Shaping a minibinder against an acyl carrier protein

We start with a helical minibinder of 72 residues, modelled with its third helix and part of its second lying against an acyl carrier protein from Gluconacetobacter.

The target sequence is: MREAAVSSRIAKRVRRIVAVQVGCERRAISLTDRIDELGLGNIDRLEIVLDCQRRFGVRVDGEFAWVTVADIIAAVRHGLDYQELEAA

The starting binder is: MSDKEKALAEALKKLETASKEIRENGGNFSDEEKKELLELMKKVALAITSPETFNEFRRFYSVIKEYIRKNQ

A model of the two together, with the target as the first chain:
């Protein structure tokens, strides 16, 4: 029921984080945008990891292999799911 | 080993040393030294072409960047 609202909030936050690295408005970032076509290199990927970890309180991994913005969102969701399993 | 590979390895060693200094001794880097570390990390990041080297760099980057953020 609230799963779509949570996913939308995660996506909005991630798009904002990505937009800061790009230097644009959040609305200019689409989930299908390719990270390399946004001009984001290895340093930018690491900065996004750090920001996501601070923002969501999770560990994020796999950034070298990310292709699109959607991959970043998936990485954050995996971190949240893992954190719930450990708390249990 | 190529000259570029040797330079990358040397730069990674400098970053490893800085990371250890932070973890073990709390880091006592001046503002100029922190700036030099950031510039070195930028140069290293541009040179990385393999997942193994990236993962090694990620460990050092995470430690050094968080230190710099906390000690602005």
């Amino acid at each position: 029921m609230r799963e779509a609202a949570v996913s939308s909030r995660i996506a909005k936050r991630v798009r904002r984080i990505v937009a800061v690295q790009v230097g644009c408005e959040r609305r200019a970032i689409s989930l299908t945008d390719r990270i390399d076509e946004l001009g984001l290199g290895n340093i930018d990927r690491l900065e996004i990891v750090l920001d996501c970890q601070r923002r969501f309180g999770v560990r994020v991994d796999g950034e070298f292999a990310w292709v699109t913005v959607a991959d970043i969102i998936a990485a954050v969701r995996h971190g949240l799911d893992y954190q719930e399993l450990e708390a249990a | 080993m190529s000259d570029k590979e040797k330079a990358l390895a040397e730069a990674l060693k400098k970053l490893e040393t800085a990371s250890k200094e932070i973890r073990e001794n709390g880091g006592n880097f001046s503002d100029e030294e922190k700036k030099e570390l950031l510039e070195l990390m930028k140069k290293v990041a541009l040179a990385i072409t393999s997942p193994e080297t990236f993962n090694e760099f990620r460990r050092f980057y995470s430690v050094i960047k968080e230190y710099i953020r906390k000690n602005q």

All structures and outcomes here are computed, and none has experimental support.

From the binder's second helix, Ala45 rests on target Ile43 and makes a backbone hydrogen bond to Asn42. Just beyond, binder Pro51 meets target Phe64, while binder Phe54, Phe57 and Tyr61 gather around target Leu46. Charged side chains complete the interface: binder Arg58 pairs with target Glu63, binder Lys65 with target Glu47, and binder Glu66 with target Arg54. Every change is to the binder, and each variant is compared with the parent sequence, meaning the best design so far.

We begin with M41R/R58E/E66K/R69F, which is predicted to bind more weakly. The variant has no reliable placement on the target, so we must reason from the old contacts. Binder Arg58 and Glu66 form salt bridges with target Glu63 and Arg54, and reversing their charges would set like against like at both sites. That is a plausible cause, though the other changes may contribute.

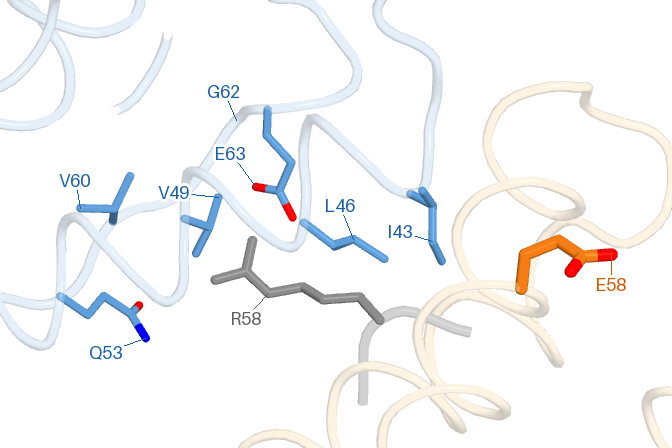
R58E overlaid on the parent's pose near target Leu46 and Glu63, with the old side chain gray, the new one orange and target residues blue. Each close-up shows one of several predicted models, with close polar atoms joined by dashes; a bond that most other predictions lack is treated as absent in the text.

R58A on its own is a predicted loss, again without a dependable model of the complex. Besides pairing with target Glu63, the arginine lies against Leu46 and Asp61 and hydrogen bonds to the backbone of Val60. Alanine is too short to take over, and this parent sequence apparently has nothing to compensate.

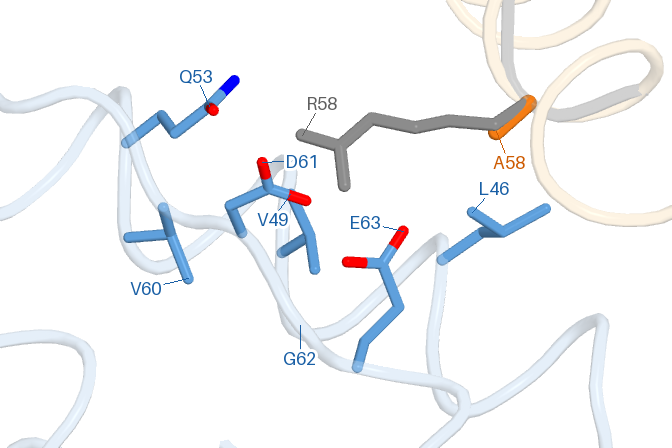
R58A overlaid on the parent's pose, with target Val60, Asp61 and Glu63.

Next, L46K/P51E/R58H is predicted to destabilize the complex, and its position is left uncertain. The binder's own Leu46 has no consistent target contact, but Pro51 and Arg58 both take part in the interface. Histidine is shorter than arginine and mostly neutral, so it may miss the salt bridge to target Glu63, although we cannot separate the changes.

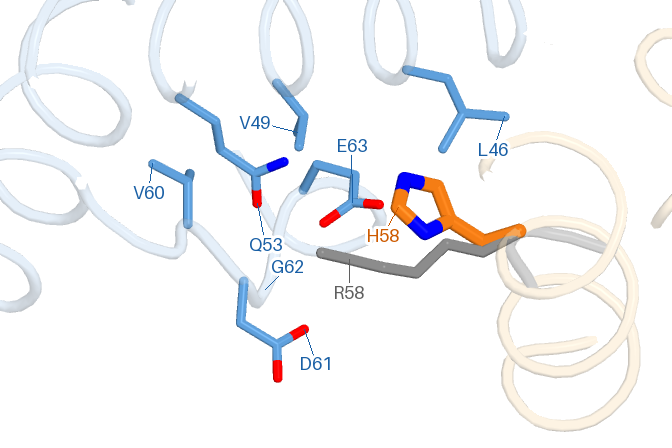
R58H overlaid on the parent's pose, with target Leu46, Val60 and Glu63.

With F57K, the binder is predicted to bind worse. The original ring sits against target Leu46, whereas the lysine variant finds no convincing fit. A charged group is costly to shield from water, which would make it a poor partner for leucine.

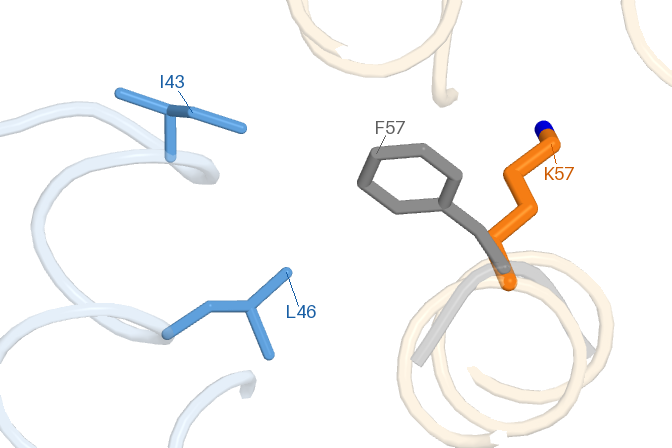
F57K overlaid on the parent's pose, beside target Ile43 and Leu46.

F57R also gives a predicted loss, with no well-defined complex. Arginine has a flat end that can pack somewhat like a ring, but it is still charged. Together, these variants suggest that the surface at target Leu46 prefers the nonpolar phenylalanine.

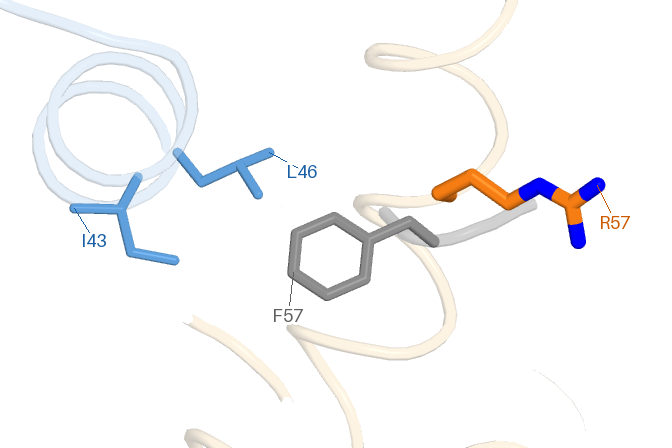
F57R overlaid on the parent's pose, beside target Ile43 and Leu46.

Now take F54I/R58I/R69V, which is predicted to bind more weakly and cannot be placed with confidence. Binder Phe54 spans target Asn42, Leu46, Glu63 and Phe64, a reach that isoleucine probably lacks. Arg58's polar contacts would go too, and all the new side chains are beta-branched, a shape less comfortable in helices. Any of these could matter.

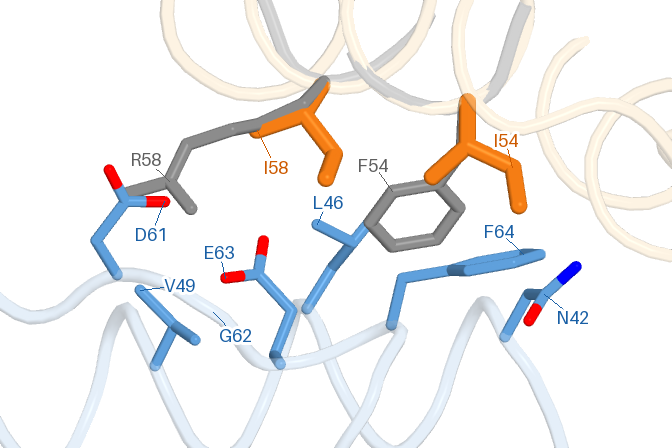
R58I and F54I overlaid on the parent's pose, with target Asn42, Leu46, Glu63 and Phe64.

Y61F/S62A/R69Q is predicted to bind more tightly, and it becomes the parent sequence. Binder Phe61 gives up tyrosine's hydrogen bond to target Glu47 but lies against that residue as well as Ile43, Leu46 and Leu50. Ala62, like the serine before it, only grazes target Leu50. Gln69 loses the contact that Arg69 made with the like-charged target Arg54. No new bond accounts for the gain, and we cannot credit a single change.

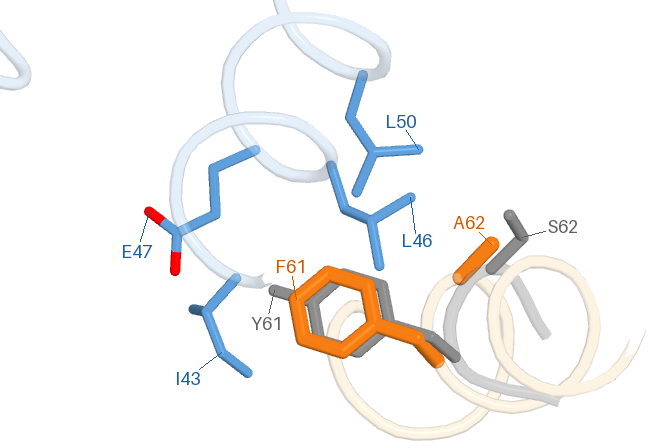
Y61F and S62A, with target Ile43, Leu46, Glu47 and Leu50.

On this background, P51E produces a large predicted loss, and the binder no longer settles convincingly on the target. Proline rests against target Phe64 at the start of the binder's third helix. Its rigid ring may help position that helix in this parent sequence, though the contacts alone do not explain so large an effect.

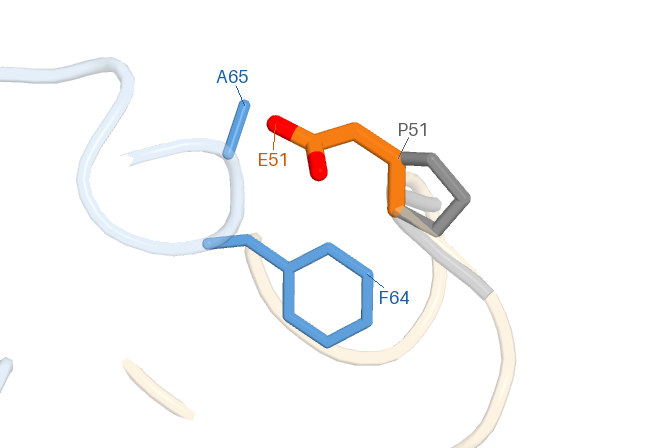
P51E overlaid on the parent's pose, next to target Phe64 and Ala65.

R58K is predicted to bind far worse, with no trustworthy arrangement of the two chains. Lysine keeps the positive charge, so charge alone is evidently insufficient here. Arginine's broad, forked end may be what lets it engage target Glu63 and the Val60 backbone at once.

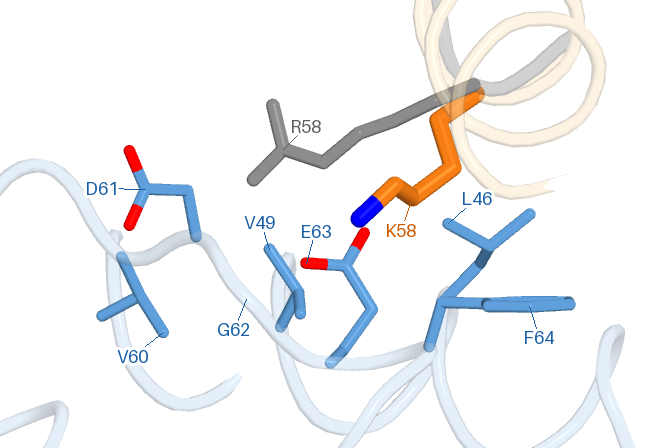
R58K overlaid on the parent's pose, with target Val60, Asp61 and Glu63.

For M41R/K42Y/A45F/F61L, the prediction is much weaker binding, and the complex is unresolved. Binder Met41 and Lys42 only brush target Ile43, but Ala45 sits close against Ile43 and Asn42, where a phenyl ring might not fit. Leucine at 61 would also shrink the surface offered to the target's hydrophobic patch. The blame remains shared.

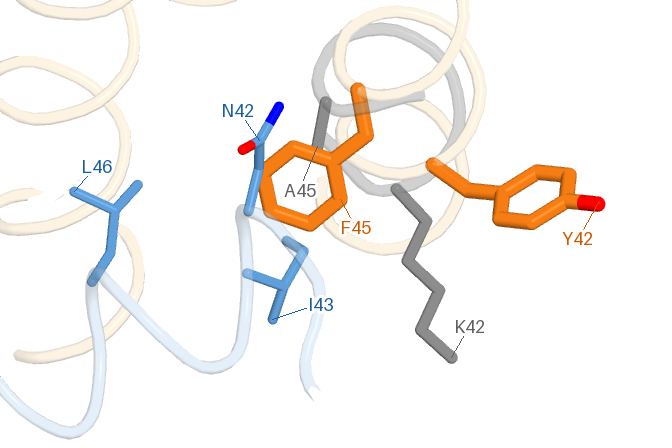
A45F and K42Y overlaid on the parent's pose, with target Asn42, Ile43 and Leu46.

Then comes P51E/R58A/F61Y/A62E, which is predicted to bind far more tightly and takes over as the parent sequence. Binder Glu51 keeps the contact with target Phe64, while Ala58 gives up arginine's network and just skims Leu46 and Glu63. Tyr61 restores the hydrogen bond to target Glu47. Glu62 now reaches target Leu50 and forms a new salt bridge with Arg59.

Notice that P51E and R58A were each predicted losses alone. Perhaps the new polar contacts compensate, or removing binder Arg58 lets Glu62 approach target Arg59. Neither idea is tested separately, but the effect of a change clearly can depend on its neighbors.

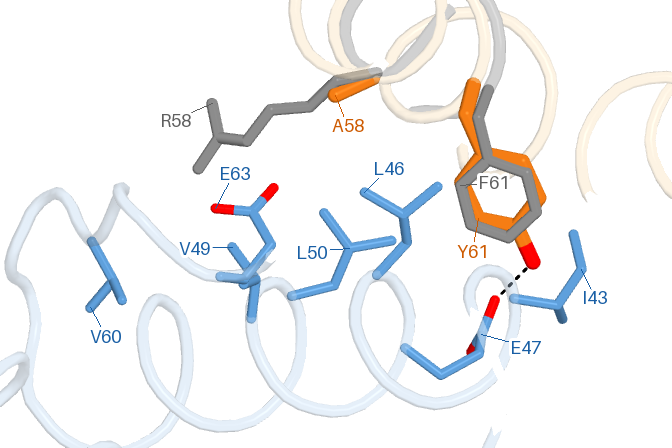
F61Y and R58A, with target Ile43, Leu46, Glu47, Leu50 and Glu63.

K4A/A58H/K65R/N71H is predicted to destabilize the complex greatly, leaving no credible binding position. Binder Lys4 and Asn71 make no lasting target contact, and arginine at 65 could in principle preserve lysine's salt bridge to target Glu47. Histidine at 58 might crowd target Leu46 and Glu63, but that is only a suspicion.

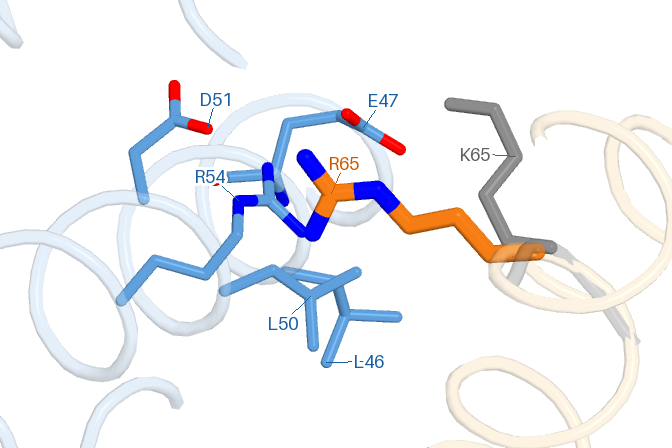
K65R overlaid on the parent's pose, with target Glu47, Leu50 and Arg54.

F54N is a predicted loss, and the binder adopts a different pose. The phenylalanine fits among target Asn42, Leu46, Glu63 and Phe64, whereas the small, polar asparagine keeps no regular contact. We can infer that this ring helps hold the binder in place.

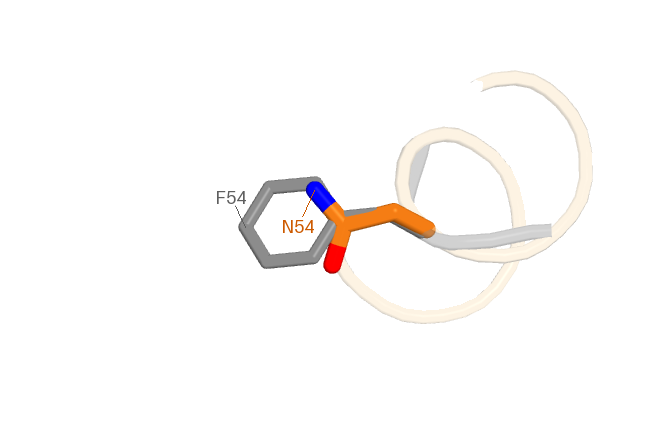
F54N, with the parent binder overlaid on the new pose and no target residue near enough to draw.

By itself, K65R is predicted to stabilize the complex, and we carry it forward. Arginine keeps the salt bridge to target Glu47 and adds packing against Leu50, probably thanks to its longer reach and flat end. This suggests that the earlier predicted loss involving K65R came from its companions or from the combination.

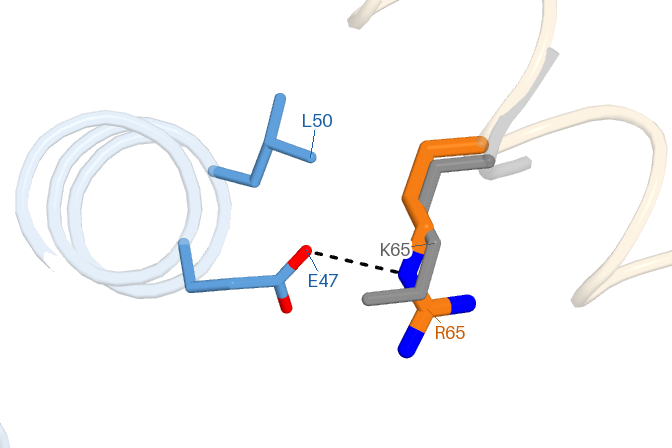
K65R beside target Glu47 and Leu50.

S50Y/F57M/E62W is predicted to bind much more weakly and yields no reliable complex. Tryptophan cannot reproduce binder Glu62's salt bridge to target Arg59, and methionine removes the ring lying on target Ile43 and Leu46. Tyrosine also adds bulk to a binder loop where serine only just reaches target Phe64. Their individual effects are unknown.

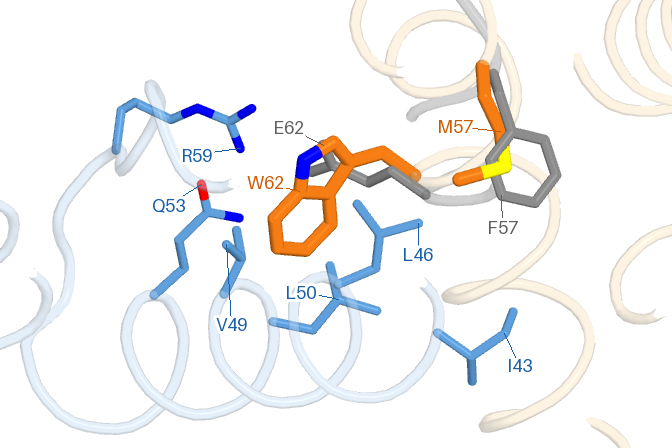
E62W and F57M overlaid on the parent's pose, with target Ile43, Leu46, Leu50 and Arg59.

E51L/F54Y/E62F comes out as a predicted loss, so the parent sequence stays. Binder Leu51 still meets target Phe64, and Tyr54 keeps the ring's contacts while adding a hydrogen bond to target Glu63. Phe62 lies on target Leu46 and Leu50, and binder Ala58 and Arg65 gain packing on target Leu46 and Glu47, respectively. However, the salt bridge to target Arg59 is gone. That may outweigh the additions, and it shows that more contacts need not mean a better prediction.

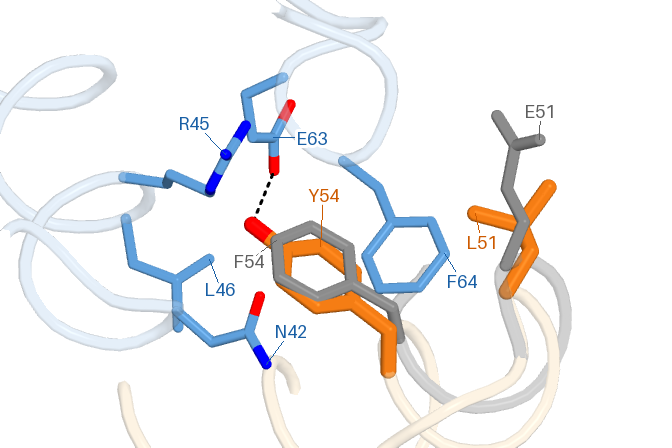
F54Y and E51L, with target Asn42, Leu46, Glu63 and Phe64.

With Q69V we see a large predicted loss, and the binder's placement becomes uncertain. Glutamine here makes only glancing contact with target Arg54, so lost contacts hardly explain the result. Valine may suit this end of the helix less well than a long, polar side chain.

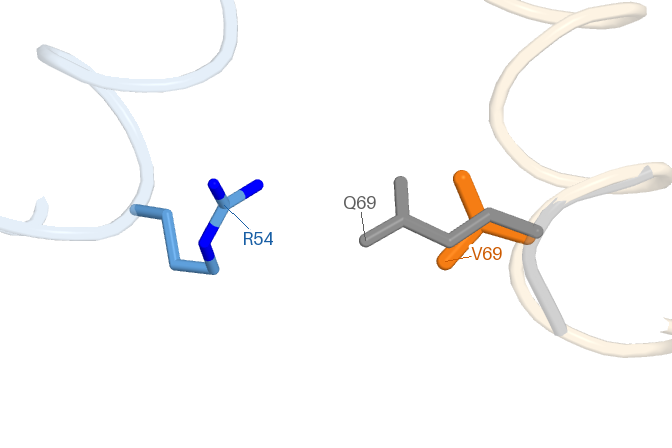
Q69V overlaid on the parent's pose, near target Arg54.

Q69R is predicted to bind better, and it is kept. The restored arginine packs against target Arg54 despite their shared charge, and binder Glu66 regains its salt bridge to that residue. Arginines can stack their flat ends, especially with an acid nearby, which may explain the gain. It also cautions against crediting R69Q for the earlier improvement.

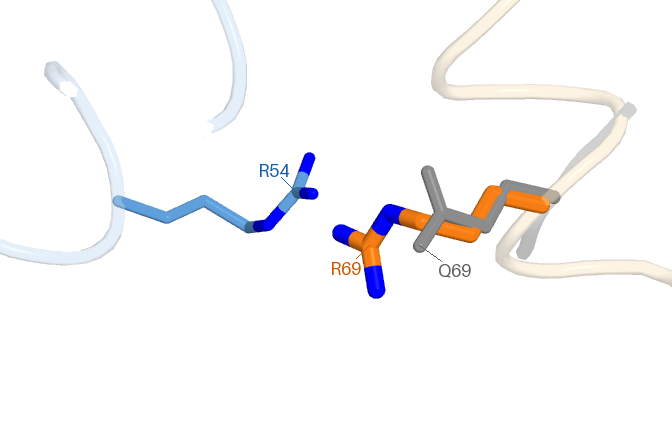
Q69R beside target Arg54.

The best design overall is this one: MSDKEKALAEALKKLETASKEIRENGGNFSDEEKKELLELMKKVALAITSEETFNEFARFYEVIREYIRKNQ

It differs from the start by P51E/R58A/S62E/K65R and is predicted to bind far more tightly, with a confidently modelled interface. In that model, binder Glu62 also hydrogen bonds to target Gln53.

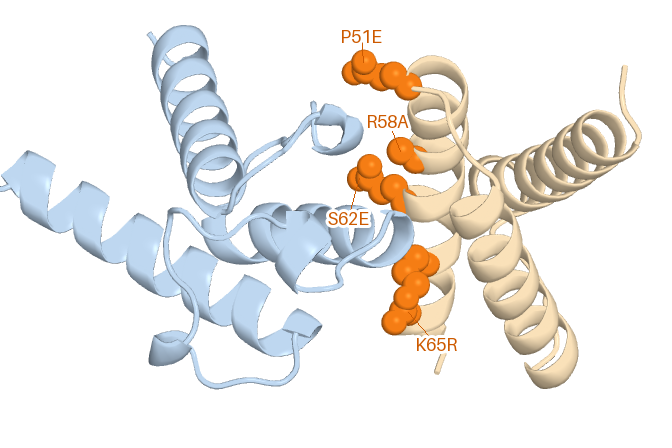
The whole final complex, with the target pale blue, the binder pale orange and side chains that differ from the start as orange spheres.

So what does this target want? The predictions favor an aromatic core over target Ile43, Leu46, Leu50 and Phe64, supplied by binder Phe54, Phe57 and Tyr61, with the tyrosine hydrogen bonding to target Glu47. Beside that core, the best design keeps a small Ala45 against target Asn42 and Ile43. Around it, the predictions favor long, charged side chains: binder Glu62 for target Arg59, Arg65 for target Glu47 and Leu50, and Glu66 together with Arg69 for target Arg54. Binder Glu51 and Ala58 are favored only in the company of Tyr61 and Glu62, and otherwise the predictions prefer the original proline and arginine.

They argue against a positive charge at binder position 57, a small polar residue at 54 and valine at 69. More tentatively, since these changes came in groups, they discourage bulk at 45, reversing the charges of salt bridges, and trading Glu62 for an aromatic ring.